The target is the chemotaxis protein CheX from Cereibacter changlensis.

Target sequence: MTGANILSLPLRLDHEGTRIVQEALRGLRGKALRVDAGKTTFLGALGLQVLLAAAEQWRSEGQGFAVTPCSPAFADDLLRLGAELSDLNEDQP

Starting nanobody, numbered sequentially along the chain: QVQLQESGGGLVQAGGSLRLSCAASGSISSAKYAGWYRQAPGKQREFVAISPGDVTAYAGSVKGRFTISRDNAKNTVYLQMNSLEPEDTAVYYCNVKKGDTKYWGQGTQVTVSA

In silico complex, binder last:
Amino acid sequence: MTGANILSLPLRLDHEGTRIVQEALRGLRGKALRVDAGKTTFLGALGLQVLLAAAEQWRSEGQGFAVTPCSPAFADDLLRLGAELSDLNEDQP
Amino acid sequence: QVQLQESGGGLVQAGGSLRLSCAASGSISSAKYAGWYRQAPGKQREFVAISPGDVTAYAGSVKGRFTISRDNAKNTVYLQMNSLEPEDTAVYYCNVKKGDTKYWGQGTQVTVSA
């Protein structure tokens, strides 16, 4: 049992939503994190950048990082932006 | 400077509920986030919840049982704690980040008996 923290993403990861998420991520460093995108209906390019940077940061610190669950809209936006869920979710933390 | 004062702690039986309040001496509407942490005897302080804007994050151990909220008109942050377990026994601290500065309260004791 990892005792991971859970961050619930807003409905829209537009410019405003991304700024808020970035601040939350700074406060959640140091422990494994599960990012819940199950309610997210829009993922913008900056939002994806922030999530990718967070995945790399958590990995560099030896902490688990996963985006799960994902809404269909979130998954569609990932594909539109040229990314895959595996870019966010490492097979090994 | 912002001063924070927690209240609402106490003794409760397992399965019960408590609502913690954290009154701030100044406006918290511009705060980057408000949060709750807890520390059990002999343990490190651990994260419980934060609420920057419309985003929420919780420790996995409290997700679904605890809800953070705030009332900007009253400059108060709340933590609604349901389905309390003995493992939730701790001193609970609120904090607020305004600008680059974090402000902490003095803490309120929550004791959950079996």

All structures and effects on binding described here are a model's predictions, presumably reasonable but not measured.

## Mutant 1: position 57

Ala57Ile, in the binder's CDR2, gives a far poorer predicted binder. The alanine rests against target Leu7 and Leu28, and with isoleucine the model cannot place the nanobody reliably. A larger hydrophobic group might seem to suit two leucines, but with these neighbouring binder residues a branched side chain may be hard to accommodate. The starting design remains the current lead.

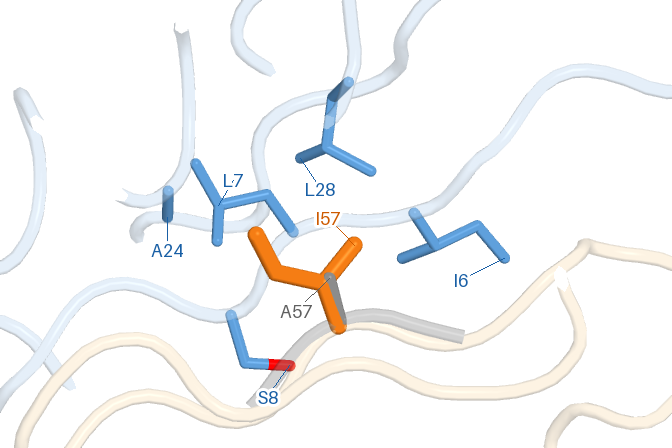
Ala57Ile laid onto the earlier pose near target Leu7 and Leu28, with the old side chain gray, the new one orange and target residues blue. Only one of the repeated predictions is pictured each time, with dashes for its possible hydrogen bonds; the discussion ignores those that don't recur across predictions.

## Mutant 2: positions 32, 33 and 56

With Lys32Tyr, Tyr33Leu and Thr56Leu, predicted affinity is about unchanged. In CDR1, Tyr32 gives up the lysine's marginal contact with target Glu23, while Leu33 lies against that glutamate as the tyrosine did. Leu56 keeps the main-chain hydrogen bond to target Ser8, and binder Asp54 gains contact with target Pro10. The aromatic ring at 33 seems dispensable here, but nothing is carried forward.

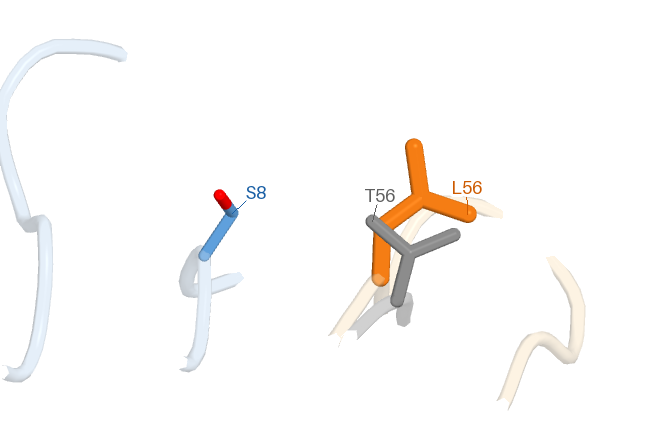
Thr56Leu beside target Ser8.

## Mutant 3: position 58

Tyr58Arg is predicted to weaken binding greatly. The tyrosine's backbone hydrogen-bonds to that of Ile6 in a target strand, and the mutant has no dependable binding mode. Arginine could make the same main-chain bond, so the listed contact does not explain the loss.

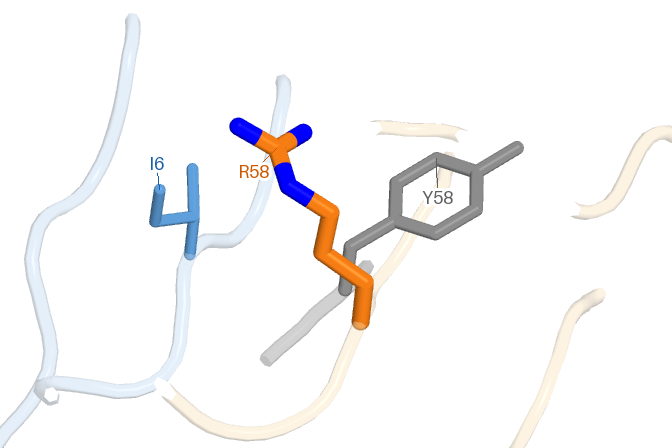
Tyr58Arg beside target Ile6.

## Mutant 4: positions 33, 52 and 58

Together, Tyr33Arg, Pro52Tyr and Tyr58Gln rank far lower than the current lead. Binder Tyr33 and Pro52 lie along a target helix, the first on Glu23 and the second on Ile20 and Ala24, while Tyr58 pairs with target Ile6. The mutant's placement is uncertain. A tyrosine at 52 may be too bulky against the helix, though any of the substitutions could be responsible.

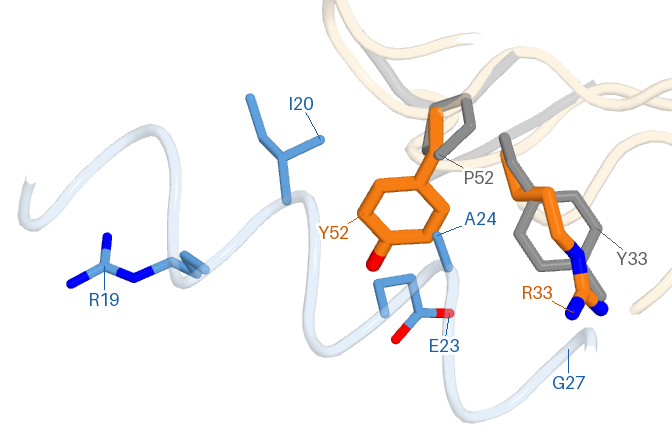
Pro52Tyr and Tyr33Arg laid onto the earlier pose near target Arg19, Ile20, Glu23 and Ala24.

## Mutant 5: position 58

On substituting Tyr58Leu, the modelled interface deteriorates sharply. Once again the main-chain pairing with target Ile6 gives way to an uncertain placement. Neither a charged nor an aliphatic side chain replaces the tyrosine in this background, which suggests that it supports the starting arrangement in some way the backbone bond does not reveal.

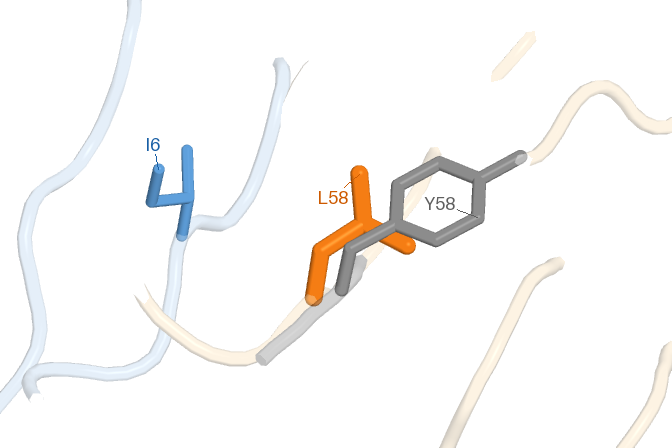
Tyr58Leu beside target Ile6.

## Mutant 6: positions 56, 57 and 58

Thr56Ile, Ala57Lys and Tyr58Val make a much poorer predicted binder. They rewrite the stretch that hydrogen-bonds to target Ser8 and Ile6, and the model finds no convincing complex. Lysine would bring a charge to target Leu7 and Leu28, a plausible penalty, but replacing binder Tyr58 has already been enough to cause such a drop.

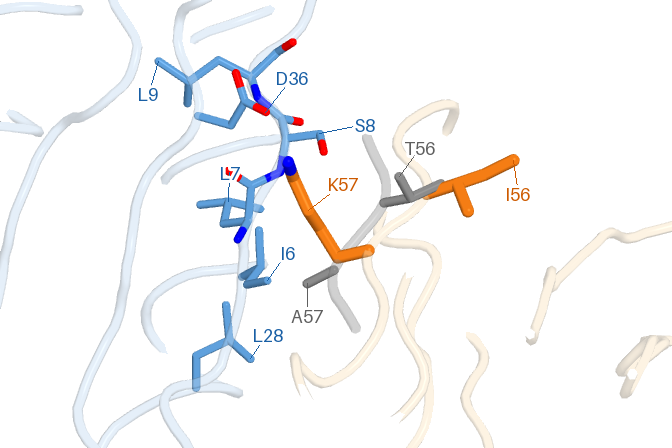
Ala57Lys and Thr56Ile laid onto the earlier pose near target Ile6, Leu7, Ser8 and Leu28.

## Mutant 7: position 56

Predicted affinity decreases with Thr56Phe. The backbone hydrogen bond to target Ser8 survives, and the ring finds no new partner. Threonine favors an extended backbone and may suit a position opposite a serine better than a large aromatic does. The starting design is still the current lead.

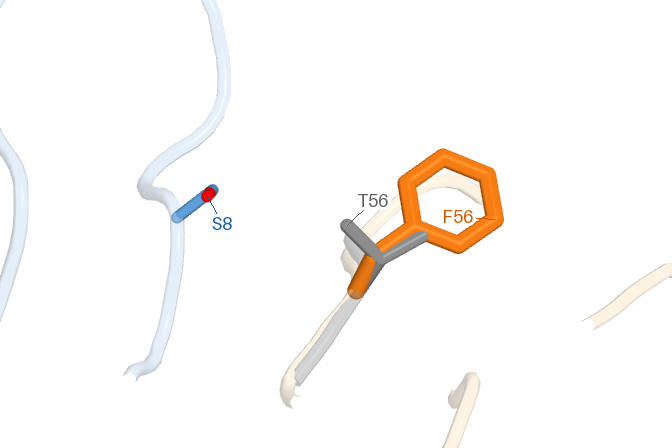
Thr56Phe beside target Ser8.

## Mutant 8: positions 32, 52 and 56

The combination of Lys32Arg, Pro52Leu and Thr56Lys ranks higher. Where Lys32 only grazed target Glu23, Arg32 forms a salt bridge with target Glu16, although it also approaches the like-charged target Arg19. Leu52 covers target Glu23 and Ala24, in place of the proline's Ile20 and Ala24, and Lys56 keeps the backbone bond to target Ser8. Either the new ion pair or the altered helix packing could help. All three substitutions enter the current lead.

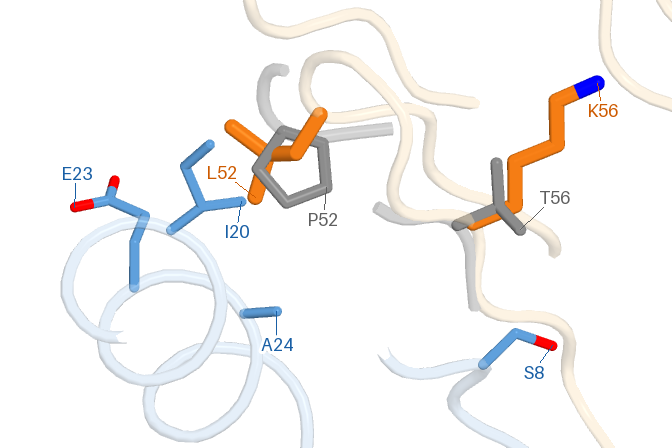
Pro52Leu and Thr56Lys with target Ser8, Ile20, Glu23 and Ala24.

## Mutant 9: positions 52, 57 and 58

Leu52Tyr, Ala57Leu and Tyr58Val are predicted to weaken binding severely. In the current lead these positions meet the target helix at Glu23 and Ala24, the Leu7 and Leu28 pair, and the backbone of Ile6, respectively. The mutant cannot be positioned with any certainty. Crowding at 52 or 57 is possible, but cannot be separated from the loss of binder Tyr58.

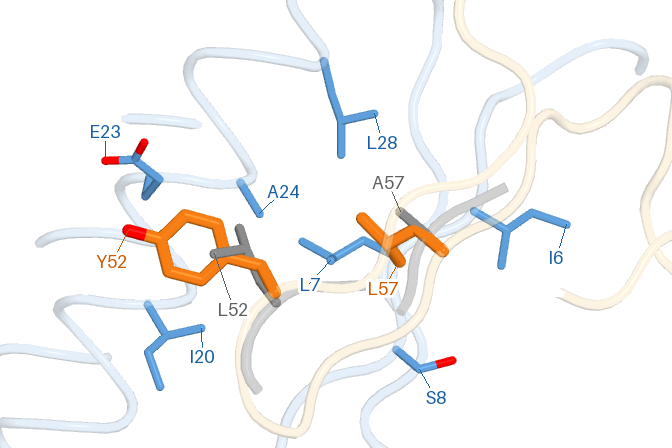
Leu52Tyr and Ala57Leu laid onto the earlier pose near target Leu7, Glu23, Ala24 and Leu28.

## Mutant 10: position 56

Lys56Thr, which restores the original residue, gives a better predicted binder. Both residues make the same backbone bond to target Ser8, so the difference may lie in threonine's strand preference or its compact polar side chain. The earlier gain evidently came from Arg32, Leu52 or both, in spite of the lysine. The current lead now carries just those two substitutions.

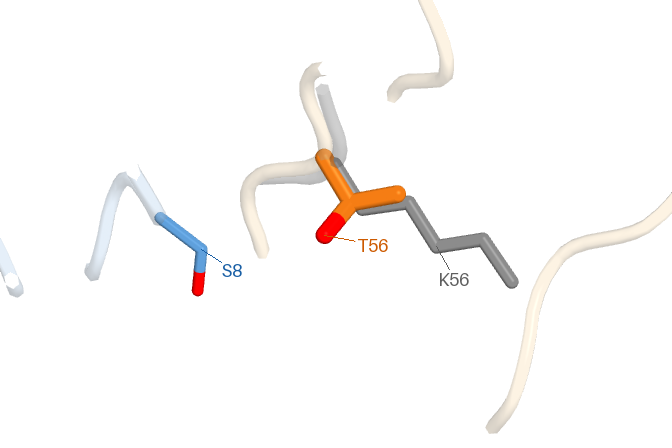
Lys56Thr beside target Ser8.

## Mutant 11: position 57

Ala57Ile, now on the current lead, ranks far lower. The alanine's contacts with target Leu7 and Leu28 again give way to an unreliable placement. Arg32 and Leu52 are therefore not enough to make the binder tolerate isoleucine here, and alanine stays.

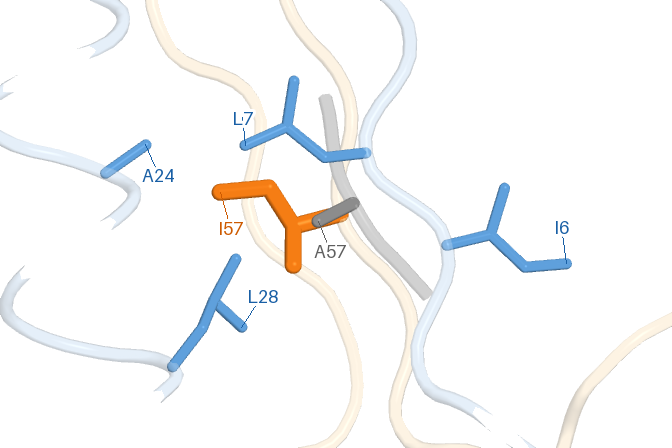
Ala57Ile with target Ile6, Leu7, Ala24 and Leu28.

## Mutant 12: positions 32, 50 and 56

Arg32Lys, Ile50Leu and Thr56Glu leave predicted affinity essentially where it was. Lys32 only brushes target Glu16, losing the salt bridge but also the close approach to target Arg19. Leu50 contacts target Leu28 instead of Ala24, and Glu56 preserves the backbone bond to target Ser8. The salt bridge may be worth little, or the changes may offset one another. The current lead is kept.

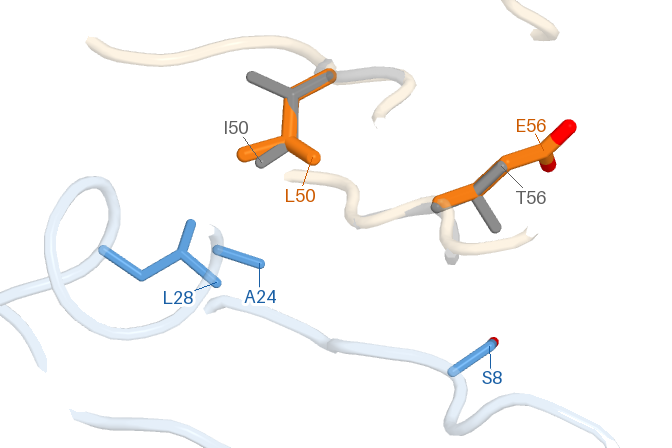
Thr56Glu and Ile50Leu with target Ser8, Ala24 and Leu28.

## Mutant 13: positions 52, 57 and 58

With Leu52Met, Ala57Ile and Tyr58Arg, the modelled interface improves. Met52 covers target Ile20, Glu23 and Ala24, as the leucine does in the current lead. Ile57 touches target Leu28 but no longer Leu7. Arg58 keeps the backbone bond to target Ile6 and now also lies against that residue, despite the nearby positive charge of target Arg34.

The effects spread further. Binder Asp54 gains hydrogen bonds to the backbone of target Leu11 and, through its own backbone, to target Lys39, while binder Thr56 adds a hydrogen bond to target Ser8. Binder Phe47 leaves target Asn5 and Leu28, and binder Ile50 leaves target Ala24.

Ala57Ile and Tyr58Arg were each strongly unfavorable alone, so their effects depend on context. Perhaps the loop settles a little differently, with flexible methionine easing the fit, but no single substitution can be credited. All three join the current lead.

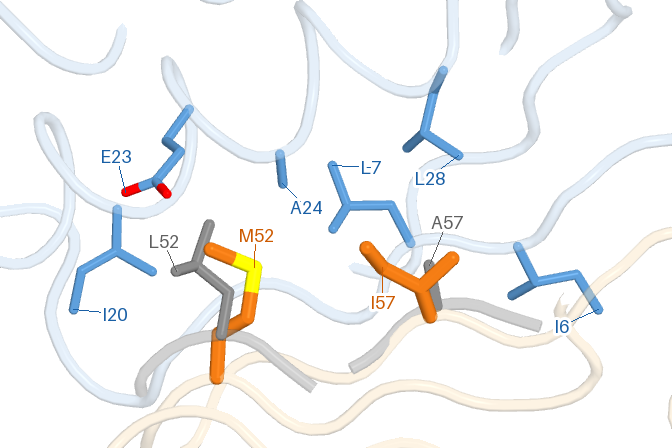
Leu52Met and Ala57Ile with target Leu7, Ile20, Glu23, Ala24 and Leu28.

## Mutant 14: position 54

Asp54Glu makes no appreciable difference to predicted binding. Glutamate retains the contact with target Pro10 and the hydrogen bond to the backbone of target Leu11. The bond to target Lys39 goes, while binder Val55 picks up target Leu7. This target loop seems to accept a carboxylate of either length, and the current lead keeps aspartate.

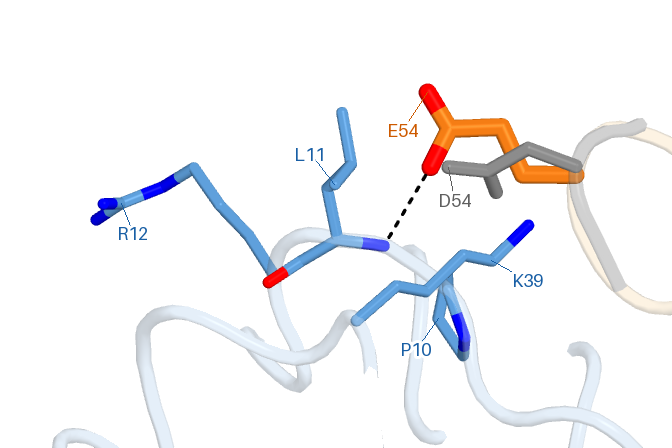
Asp54Glu with target Pro10, Leu11, Arg12 and Lys39.

## Mutant 15: position 58

Arg58Thr is a poorer predicted binder. Threonine maintains the backbone bond to target Ile6 and avoids the like charge of target Arg34, and binder Ile57 gains target Ala24, but the side-chain packing against Ile6 disappears. In this arrangement, arginine's long aliphatic stem appears to be worth more than its charge costs, and it is retained.

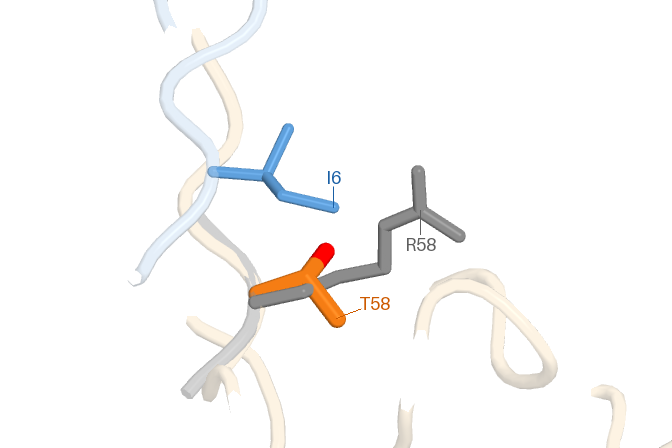
Arg58Thr beside target Ile6.

## Mutant 16: positions 32, 54 and 55

Predicted affinity decreases steeply with Arg32Trp, Asp54Gly and Val55Leu. Trp32 trades the approach to target Arg19 for packing against target Ile20 and Glu23. Leu55 extends the valine's contacts with target Pro10 and Ile20 to Leu7, Val21 and Ala24. Gly54, however, only skims the target, without the bonds to Leu11 and Lys39, and binder Thr56 loses its additional bond to target Ser8. The extra hydrophobic contact may fail to repay those polar losses, or may itself displace the loop.

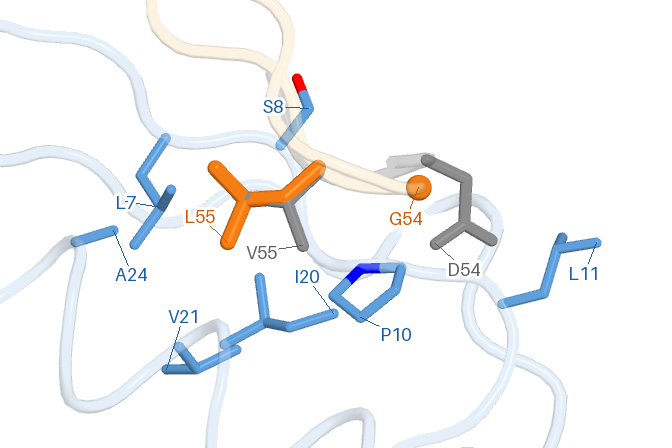
Val55Leu and Asp54Gly with target Leu7, Pro10, Leu11, Ile20, Val21 and Ala24.

## Mutant 17: positions 32, 54 and 59

Arg32Ser, Asp54Gly and Ala59Lys rank far below the current lead. Ser32 makes no lasting contact, and Lys59 exchanges the alanine's slight touch on target Asn5 for a position near the like-charged target Lys31. Gly54 again loses the aspartate's hydrogen bonds. Binder Thr56 loses its extra bond to target Ser8 and Arg58 its packing against target Ile6, although binder Val55 and Ile57 gain target Leu7 and Ala24, respectively. Asp54Gly is a reasonable suspect here and in the previous mutant, but both also remove Arg32.

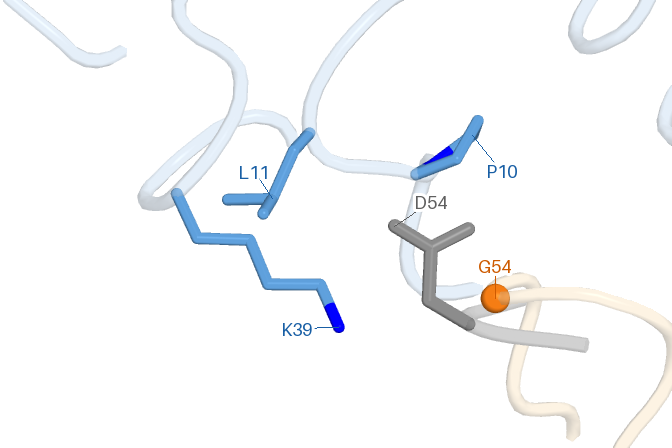
Asp54Gly with target Pro10, Leu11 and Lys39.

## The final design

The best design is mutant 13, which differs from the start by Lys32Arg, Pro52Met, Ala57Ile and Tyr58Arg. It is a far better predicted binder, with a confidently modelled interface.

Final sequence: QVQLQESGGGLVQAGGSLRLSCAASGSISSARYAGWYRQAPGKQREFVAISMGDVTIRAGSVKGRFTISRDNAKNTVYLQMNSLEPEDTAVYYCNVKKGDTKYWGQGTQVTVSA

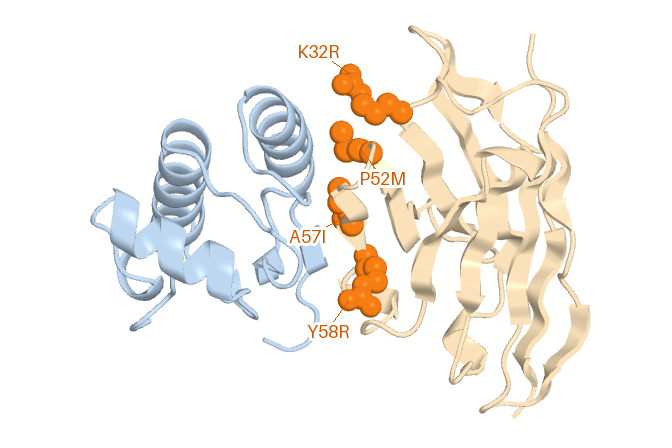
The final complex, with the target pale blue, the binder pale orange and the side chains that differ from the start as orange spheres.

The predictions favor an interface carried by CDR2. The backbones of binder residues 56 and 58 pair with target Ser8 and Ile6, and that of Gly60 bonds to target Asn5. Threonine is preferred at 56 over phenylalanine or lysine, and position 54 suits a carboxylate able to reach the backbone of target Leu11.

Aliphatic side chains are favored toward the target helix: Met52 on Ile20, Glu23 and Ala24, Val55 on Ile20 and the loop's Pro10, and Ile57 on Leu28. Binder Arg58 lays its stem along target Ile6. Met52, Ile57 and Arg58 are best treated as a set, since without it the predictions prefer Ala57 and Tyr58. Binder Arg32 is less clearly needed, as its salt bridge is absent from the final model.

The predictions argue against shortening Arg58 to threonine or introducing Ile57 or Arg58 alone. Tyrosine at 52, glycine at 54 and lysine at 57 or 59 are also best avoided, although each appears only alongside other substitutions.